The target is the damage-inducible protein DinB from Paenibacillus: MIITPIFNQLNIAIQSLIHMSEQFTEEELSKCPITNKRSMMEVLIHIAVICRADYVISCEATIDEMSEFYKRNEPITLSEIRRDLSANYQYLYQVYAGYTQEELHEIKTSYWGVSYSRYEWLLEIVAHVYHHRGQLHSMLAQNVRDPLVALFQ

The starting design is a 78-residue minibinder: MSVRERAIELLRKMLKEGKSLEEIAERIAELAREYGDPDNIYAFSRLYGAAKELIETLGADSPDAADALDEYLERLQQ

Computed backbone of the complex, before any changes:
């Protein structure tokens, strides 16, 4: 119950990202607007895994486990990105729906020393997705064209 | 020099010095504590994975591991 509004806001971000990705070609998204920085496609790939990657981090994964996670789970095509945006959201929802109130308050520490409750890790995930949505939207608007998507509902 | 470029230079130096994966992981975790925004954490995890693969393939004392890191990173940017 307490997690439902949080997942509603996360879903808004995920759905808007899916719709945004549908408006551009892989060629347009592969541009690197800043030399030696990530392309728009690379930003999308990163976003596609956040719901699962940050969850695994919040399970106290080591850097070795996280490097293996990214190696095995990063999508390649836009179709895979959109599939993973949806699937990783649903996975996160199912996991969090199973936590008791006591479990939500348990403290989990990342391999670099950041400690949050599981509840706050969920808030970090929402913030993380929205941060990159803002980044991607700005990159697209400046370097390709204005995306025609509703960012809030 | 960006944080990502600094991490690559540190990793190259550690590979040339024959540092262990445990030593590399600790140094990257220190960078993550100092510069721990979401983009840097993601990049550090991938850099560690690259170093691990190179060491397991070429050996920790291989003089080629540091040079192979550059080639690997160039492929990721394409």
């Amino acid at each position: 119950m307490i997690i439902t509004p949080i997942f509603n806001q996360l879903n808004i971000a995920i759905q808007s990202l899916i719709h945004m990705s549908e408006q551009f070609t892989e060629e347009e998204l592969s541009k690197c607007p800043i030399t030696n920085k990530r392309s728009m496609m690379e930003v999308l790939i990163h976003i596609a895994v956040i719901c699962r990657a940050d969850y695994v981090i919040s399970c106290e994964a080591t850097i070795d486990e996280m490097s293996e996670f990214y190696k095995r789970n990063e999508p390649i095509t836009l179709s895979e990105i959109r599939r993973d945006l949806s699937a990783n959201y649903q996975y996160l929802y199912q996991v969090y729906a199973g936590y008791t109130q006591e479990e939500l308050h348990e403290i989990k520490t990342s391999y670099w020393g950041v400690s949050y409750s599981r509840y706050e890790w969920l808030l970090e995930i929402v913030a993380h997705v929205y941060h990159h949505r803002g980044q991607l939207h700005s990159m697209l608007a400046q370097n390709v064209r204005d995306p025609l998507v509703a960012l809030f509902q | 020099m960006s944080v990502r470029e600094r991490a690559i230079e540190l990793l190259r130096k550690m590979l040339k010095e024959g540092k262990s994966l445990e030593e590399i992981a600790e140094r990257i975790a220190e960078l993550a504590r100092e510069y721990g925004d979401p983009d840097n954490i993601y990049a550090f995890s991938r850099l560690y994975g690259a170093a691990k693969e190179l060491i397991e393939t070429l050996g920790a004392d291989s003089p080629d591991a540091a040079d192979a890191l550059d080639e690997y990173l160039e492929r990721l940017q394409q």

The site spans target helices and loops, which the binder engages mainly through helix 3, supported by helix 2. Target Ile63, Tyr70 and Trp112 offer hydrophobic surface, while target Arg38, Asp64 and Glu74 form salt bridges with the binder. All structures and effects described here come from computational prediction, not measurement.

## Mutant 1: R46K/Q77E

Binder Arg46, in helix 3, forms a salt bridge with target Glu74, and binder Gln77, in helix 4, grazes target Asn36 and Glu42. R46K/Q77E is predicted to be favorable for binding relative to the start and becomes the current lead. Lys46 keeps the salt bridge and also packs against Glu74, whereas Glu77 makes no stable contact. The lysine may fit more closely, but neither mutation is tested alone.

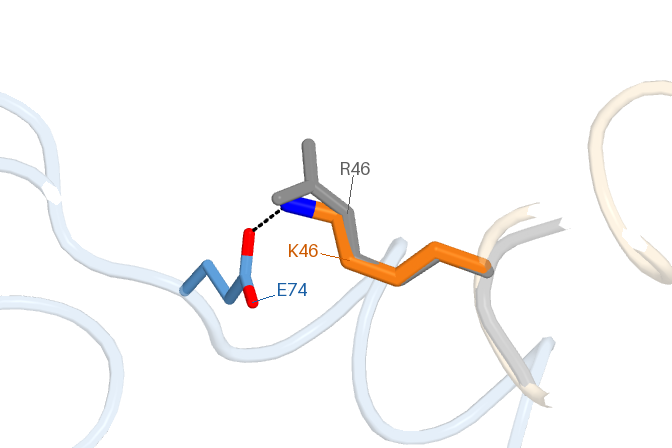
R46K beside target Glu74, with the old side chain in gray, the new one in orange and the target residue in blue. Only one of the repeated predictions is pictured each time, with dashes for its possible hydrogen bonds; the text goes by what most predictions agree on, which may be fewer bonds.

## Mutant 2: Y48E

Binder Tyr48, in helix 3, rests against target Ile63 and Asp64 and hydrogen-bonds to the latter. Relative to the current lead, Y48E weakens the modelled association and is discarded. Glu48 still meets Ile63 and gains a hydrogen bond to target Ser67, but its carboxylate lies near Asp64. Trading a hydrogen bond with that aspartate for charge repulsion probably explains the decline.

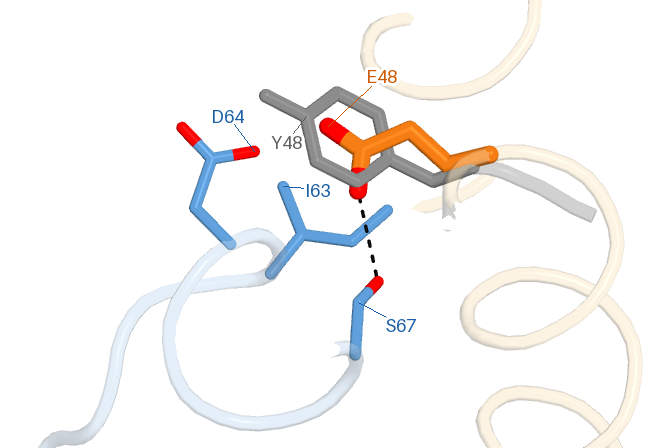
Y48E with target Ile63, Asp64 and Ser67.

## Mutant 3: I41F

Binder Ile41, in helix 3, contacts target Trp112. Benchmarked against the current lead, I41F ranks far higher for predicted binding and is carried forward. Phe41 retains Trp112 and also reaches target Ile57, Ile63, Met66 and Tyr111. Binder Ala29 and Ala32 now engage Tyr111, which loses its hydrogen bond to binder Ser45. The larger, flat ring appears to fill a hydrophobic pocket between the target's helices and its aromatic loop.

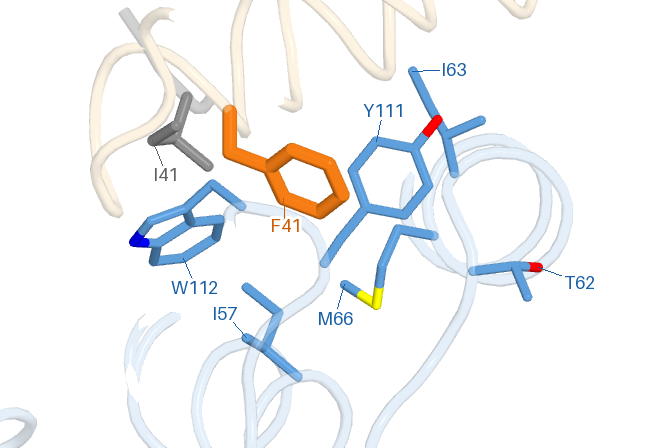
I41F with target Ile57, Thr62, Ile63, Met66, Tyr111 and Trp112.

## Mutant 4: F44M

Binder Phe44, in helix 3, only brushes target Ile63. The model indicates that F44M greatly weakens the interface, so the current lead stands. Met44 is equally peripheral, yet binder Ala29, Ala32 and Arg33 lose interactions with target Tyr111, and Arg33 moves against target Trp112 and Gly113. The phenylalanine may act indirectly, by holding helix 2 in position.

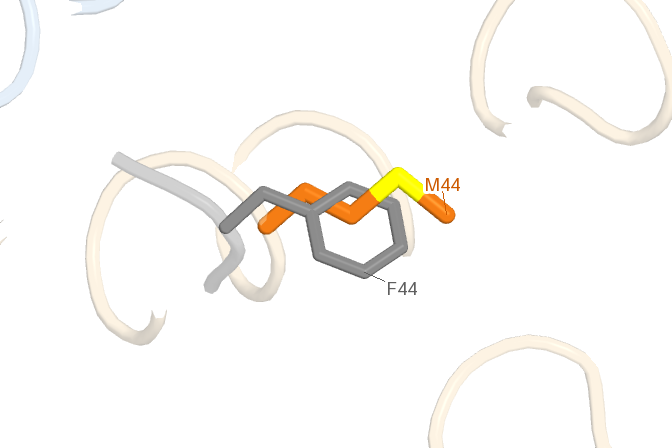
F44M, with no target residue near enough to be drawn.

## Mutant 5: A25K

Binder Ala25, in helix 2, has no persistent contact with the target. The predicted affinity of A25K sinks far below that of the current lead, and the mutation is dropped. No reliable bound arrangement emerges, so contacts cannot explain the loss. One possibility is that a long, charged side chain does not fit where a methyl group does.

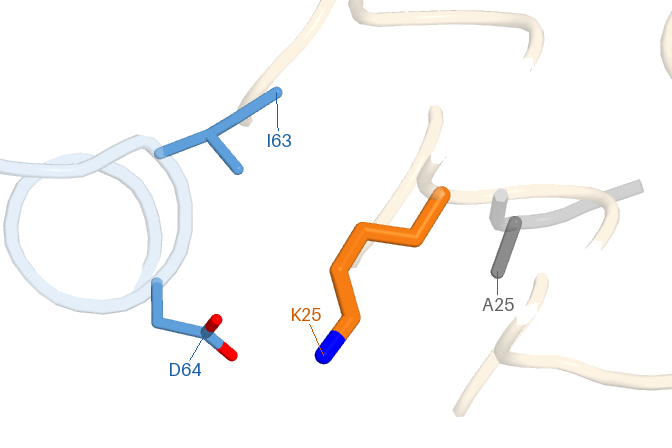
A25K laid onto the earlier design's pose, with target Ile63 and Asp64.

## Mutant 6: E5L/F41V

Binder Glu5, in helix 1, forms a salt bridge with target Lys37, and binder Phe41 occupies the hydrophobic pocket. With E5L/F41V in place, computed binding falls sharply, and the current lead is kept. Leu5 has no steady partner, while Val41 touches target Tyr111 and Trp112 but no longer Ile57, Ile63 or Met66. Both the lost charge pair and the underfilled pocket could contribute.

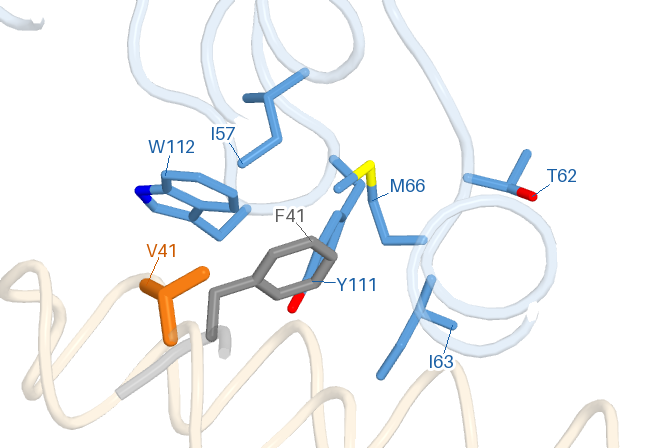
F41V with target Ile57, Thr62, Ile63, Met66, Tyr111 and Trp112.

## Mutant 7: R4Y/F41L/K46R

On the binder, Arg4 in helix 1 lies near the like-charged target Arg38, Phe41 fills the pocket, and Lys46 contacts target Tyr70 and pairs with Glu74. R4Y/F41L/K46R is predicted to be strongly unfavorable for binding and is not retained. The binder shifts, leaving Tyr4 without a stable contact, Leu41 against target Trp112 alone and Arg46 scarcely reaching Glu74. Lost packing and the broken salt bridge seem to outweigh any relief of repulsion.

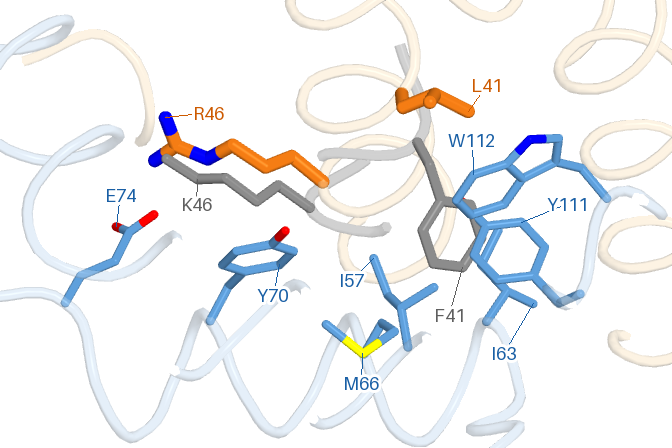
F41L and K46R with target Ile57, Ile63, Met66, Tyr70, Glu74, Tyr111 and Trp112.

## Mutant 8: R33K/Y48F/Q78H

Binder Arg33 in helix 2, Tyr48 in helix 3 and the terminal Gln78 hydrogen-bond to target Tyr111, Asp64 and Asn36, respectively. Relative to the current lead, R33K/Y48F/Q78H greatly weakens the predicted association and is set aside. In an altered pose, Lys33 just grazes target Trp112, His78 disengages, and Phe48 packs against target Ile63 and Asp64 without the hydroxyl needed for a hydrogen bond. The missing polar contacts are a plausible cause, although the mutations' effects cannot be separated.

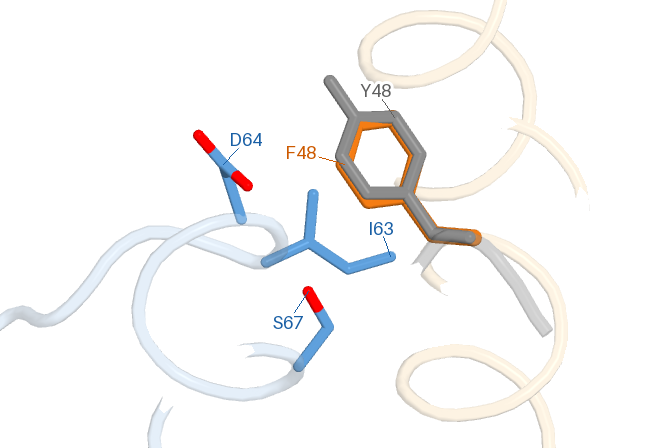
Y48F with target Ile63, Asp64 and Ser67.

## Mutant 9: R33K/E53D/L69F

Binder Arg33 packs against and hydrogen-bonds to target Tyr111. Binder Glu53, in helix 3, hardly reaches target Lys71, and binder Leu69, in helix 4, has no steady target contact. Benchmarked against the current lead, R33K/E53D/L69F ranks higher for computed binding and replaces it. Lys33 keeps the packing without the hydrogen bond, Asp53 forms a salt bridge with Lys71, and Phe69 stays off the interface. The shorter acid may place its charge better, though no mutant isolates it. R33K is evidently tolerated in this combination.

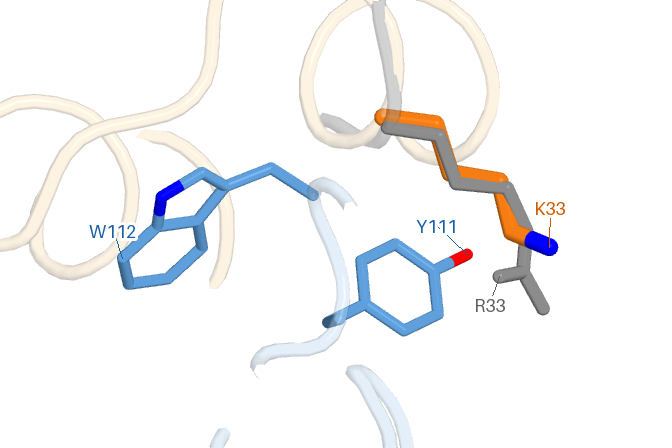
R33K with target Tyr111 and Trp112.

## Mutant 10: D37N

Binder Asp37, in the loop before helix 3, lightly touches target Trp112. In the model, D37N severely weakens the interface, and the current lead is unchanged. Asn37 makes no lasting contact, binder Ala32 and Lys33 leave target Tyr111, and binder Glu5 loses its salt bridge to target Lys37. Direct contacts at position 37 explain little, but the aspartate might stabilize the start of helix 3, as acidic residues often do at helix amino termini.

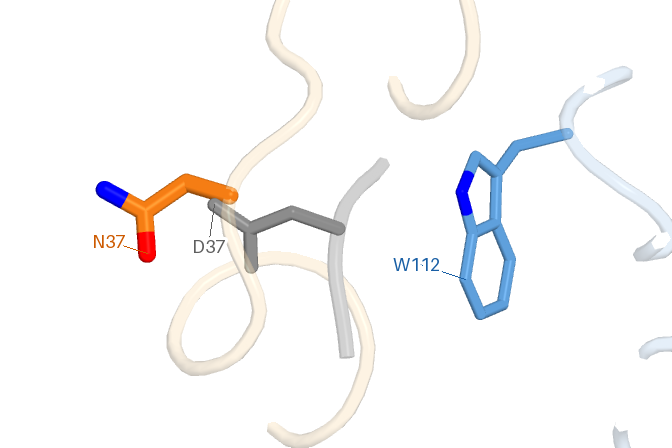
D37N with target Trp112.

## Mutant 11: A32E

Binder Ala32, in helix 2, sits against target Tyr111. The affinity of A32E is expected to drop far below that of the current lead, so alanine is kept. The model cannot place this mutant on the target with confidence. A larger, charged side chain is probably hard to accommodate so close to the aromatic ring.

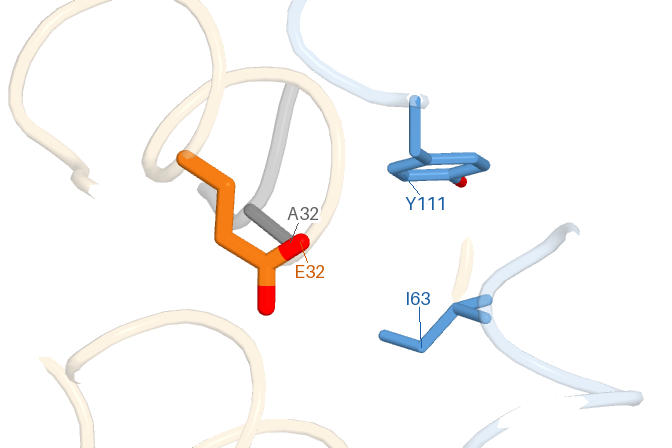
A32E laid onto the earlier design's pose, with target Ile63 and Tyr111.

## Mutant 12: D37N/L47I

Binder Asp37 skims target Trp112, while binder Leu47, in helix 3, makes no consistent target contact. With D37N/L47I in place, predicted binding falls steeply, and neither mutation is adopted. Neither new residue engages the target, and binder Glu5, Ala32 and Lys33 lose the same contacts as with D37N alone. That mutation is probably sufficient for the decline, and L47I does not rescue it.

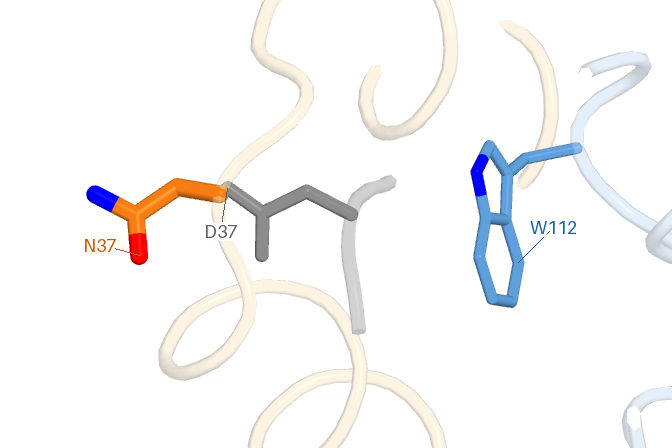
D37N in the double mutant, with target Trp112.

## Mutant 13: D39Q/F41T/D53P

In binder helix 3, Asp39 pairs with target Arg38 and hydrogen-bonds to target His132, Phe41 fills the pocket, and Asp53 pairs with target Lys71. D39Q/F41T/D53P is computed to be highly unfavorable for binding and is discarded. Both salt bridges disappear, although Gln39 hydrogen-bonds to target His131 and rests on His132. Thr41 touches target Trp112 and makes a backbone hydrogen bond to target Tyr111. Lost charges, a largely empty pocket and proline's tendency to disrupt helices may all contribute.

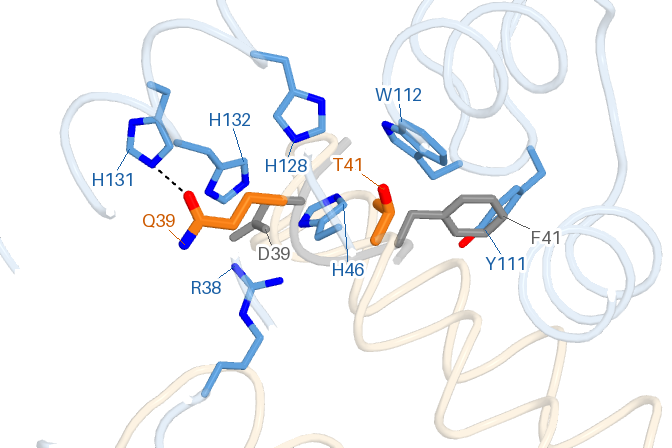
F41T and D39Q with target Arg38, His46, Tyr111, Trp112, His128, His131 and His132.

## Mutant 14: F41Y/Y42H/L76M

Binder Phe41 sits in the pocket, and its neighbor Tyr42 lies against target His46, Tyr70 and Glu74, hydrogen-bonding to the glutamate. Binder Leu76, in helix 4, grazes target Asn36. Relative to the current lead, F41Y/Y42H/L76M greatly weakens the modelled association and is not carried forward. His42 hydrogen-bonds to target Arg38, His46 and Glu74, while Met76 has no steady partner. Tyr41 stays by target Tyr111 and Trp112 but loses Ile57, Ile63 and Met66. Its hydroxyl may be costly to bury, though the other mutations could share responsibility.

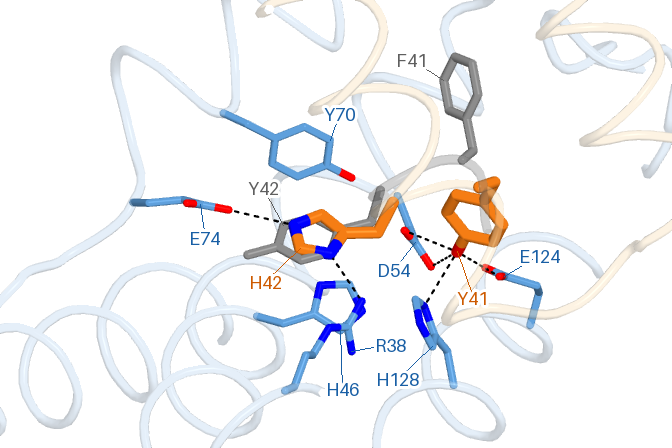
F41Y and Y42H with target Arg38, His46, Asp54, Tyr70, Glu74, Glu124 and His128.

## Mutant 15: A32V/D39N/D53N

Binder Ala32 contacts target Tyr111, while binder Asp39 and Asp53 form salt bridges with target Arg38 and Lys71. Benchmarked against the current lead, A32V/D39N/D53N ranks far lower for predicted binding and is dropped. No dependable complex is obtained, so any explanation is tentative. Valine could crowd Tyr111, and the neutral amides cannot preserve either salt bridge.

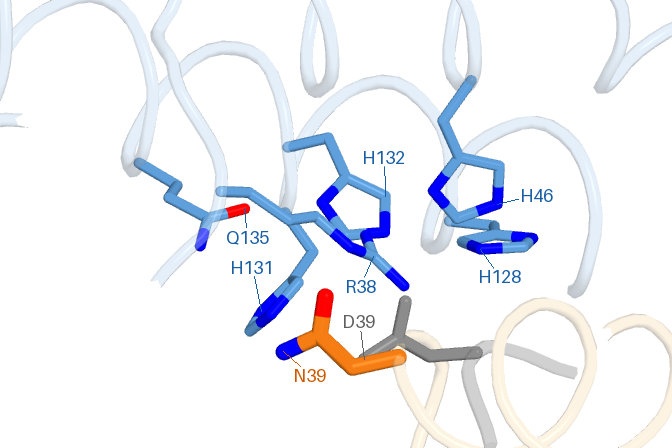
D39N with target Arg38, His46, His128, His131, His132 and Gln135.

## Mutant 16: F44M

In the current lead, which now includes R33K/E53D/L69F, binder Phe44 still makes only glancing contact with target Ile63. The model again indicates that F44M greatly weakens the interface, and phenylalanine is retained. Met44 remains peripheral, but binder Lys33 moves from target Tyr111 to Trp112, and binder Glu5 loses target Lys37. A large penalty in both backgrounds suggests that Phe44 supports the binder's own shape.

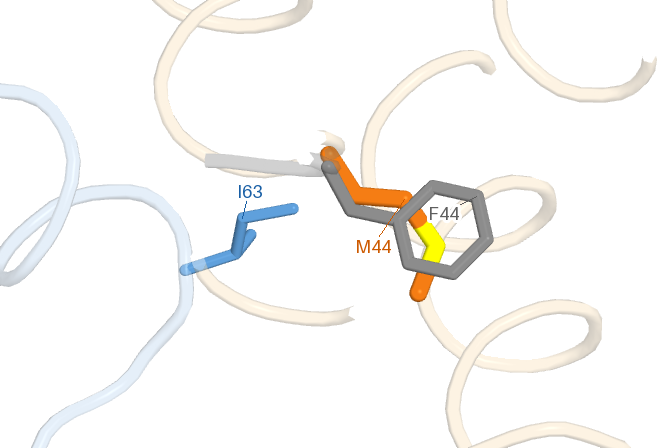
F44M with target Ile63.

## What the predictions favor

The best design is mutant 9, which carries R33K/I41F/R46K/E53D/L69F/Q77E. It ranks far above the start for predicted binding, and its interface is modelled with confidence.

Its sequence is: MSVRERAIELLRKMLKEGKSLEEIAERIAELAKEYGDPDNFYAFSKLYGAAKDLIETLGADSPDAADAFDEYLERLEQ

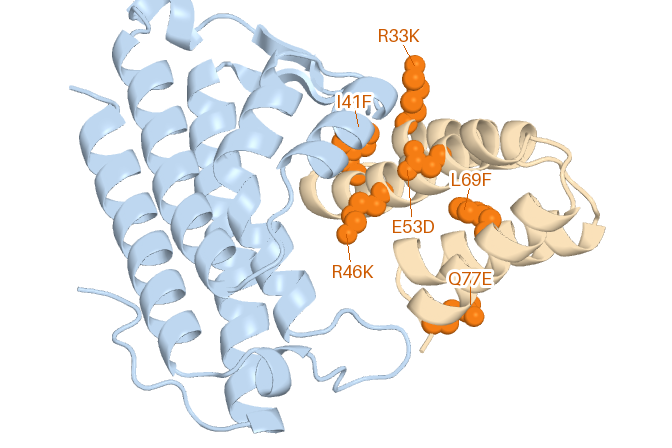
The whole final complex, with the target in pale blue, the binder in pale orange and the side chains that differ from the start as orange spheres.

The predictions most clearly favor a nonpolar aromatic ring at binder position 41, where phenylalanine reaches target Ile57, Ile63, Met66, Tyr111 and Trp112. Isoleucine ranks far lower in a direct comparison. Valine, leucine, threonine and tyrosine also miss part of this pocket, although each appears only alongside other mutations.

Along binder helix 3, the favored side chains complement the target's charges: Asp39 faces target Arg38, Lys46 faces target Glu74, and Asp53 faces target Lys71. Binder Tyr42 and Tyr48 combine packing with hydrogen bonds to target Glu74 and Asp64, and binder Pro38 and Ser45 add further packing. Outside this helix, binder Ala32 and Lys33 rest on target Tyr111, while binder Arg4 and Glu5 engage the target loop at Asn36 and Lys37.

The predictions disfavor an acid at binder position 48, long charged replacements for binder Ala25 or Ala32, and combinations that remove salt bridges. They also favor keeping binder Asp37 and Phe44, which hardly contact the target but may position the residues that do.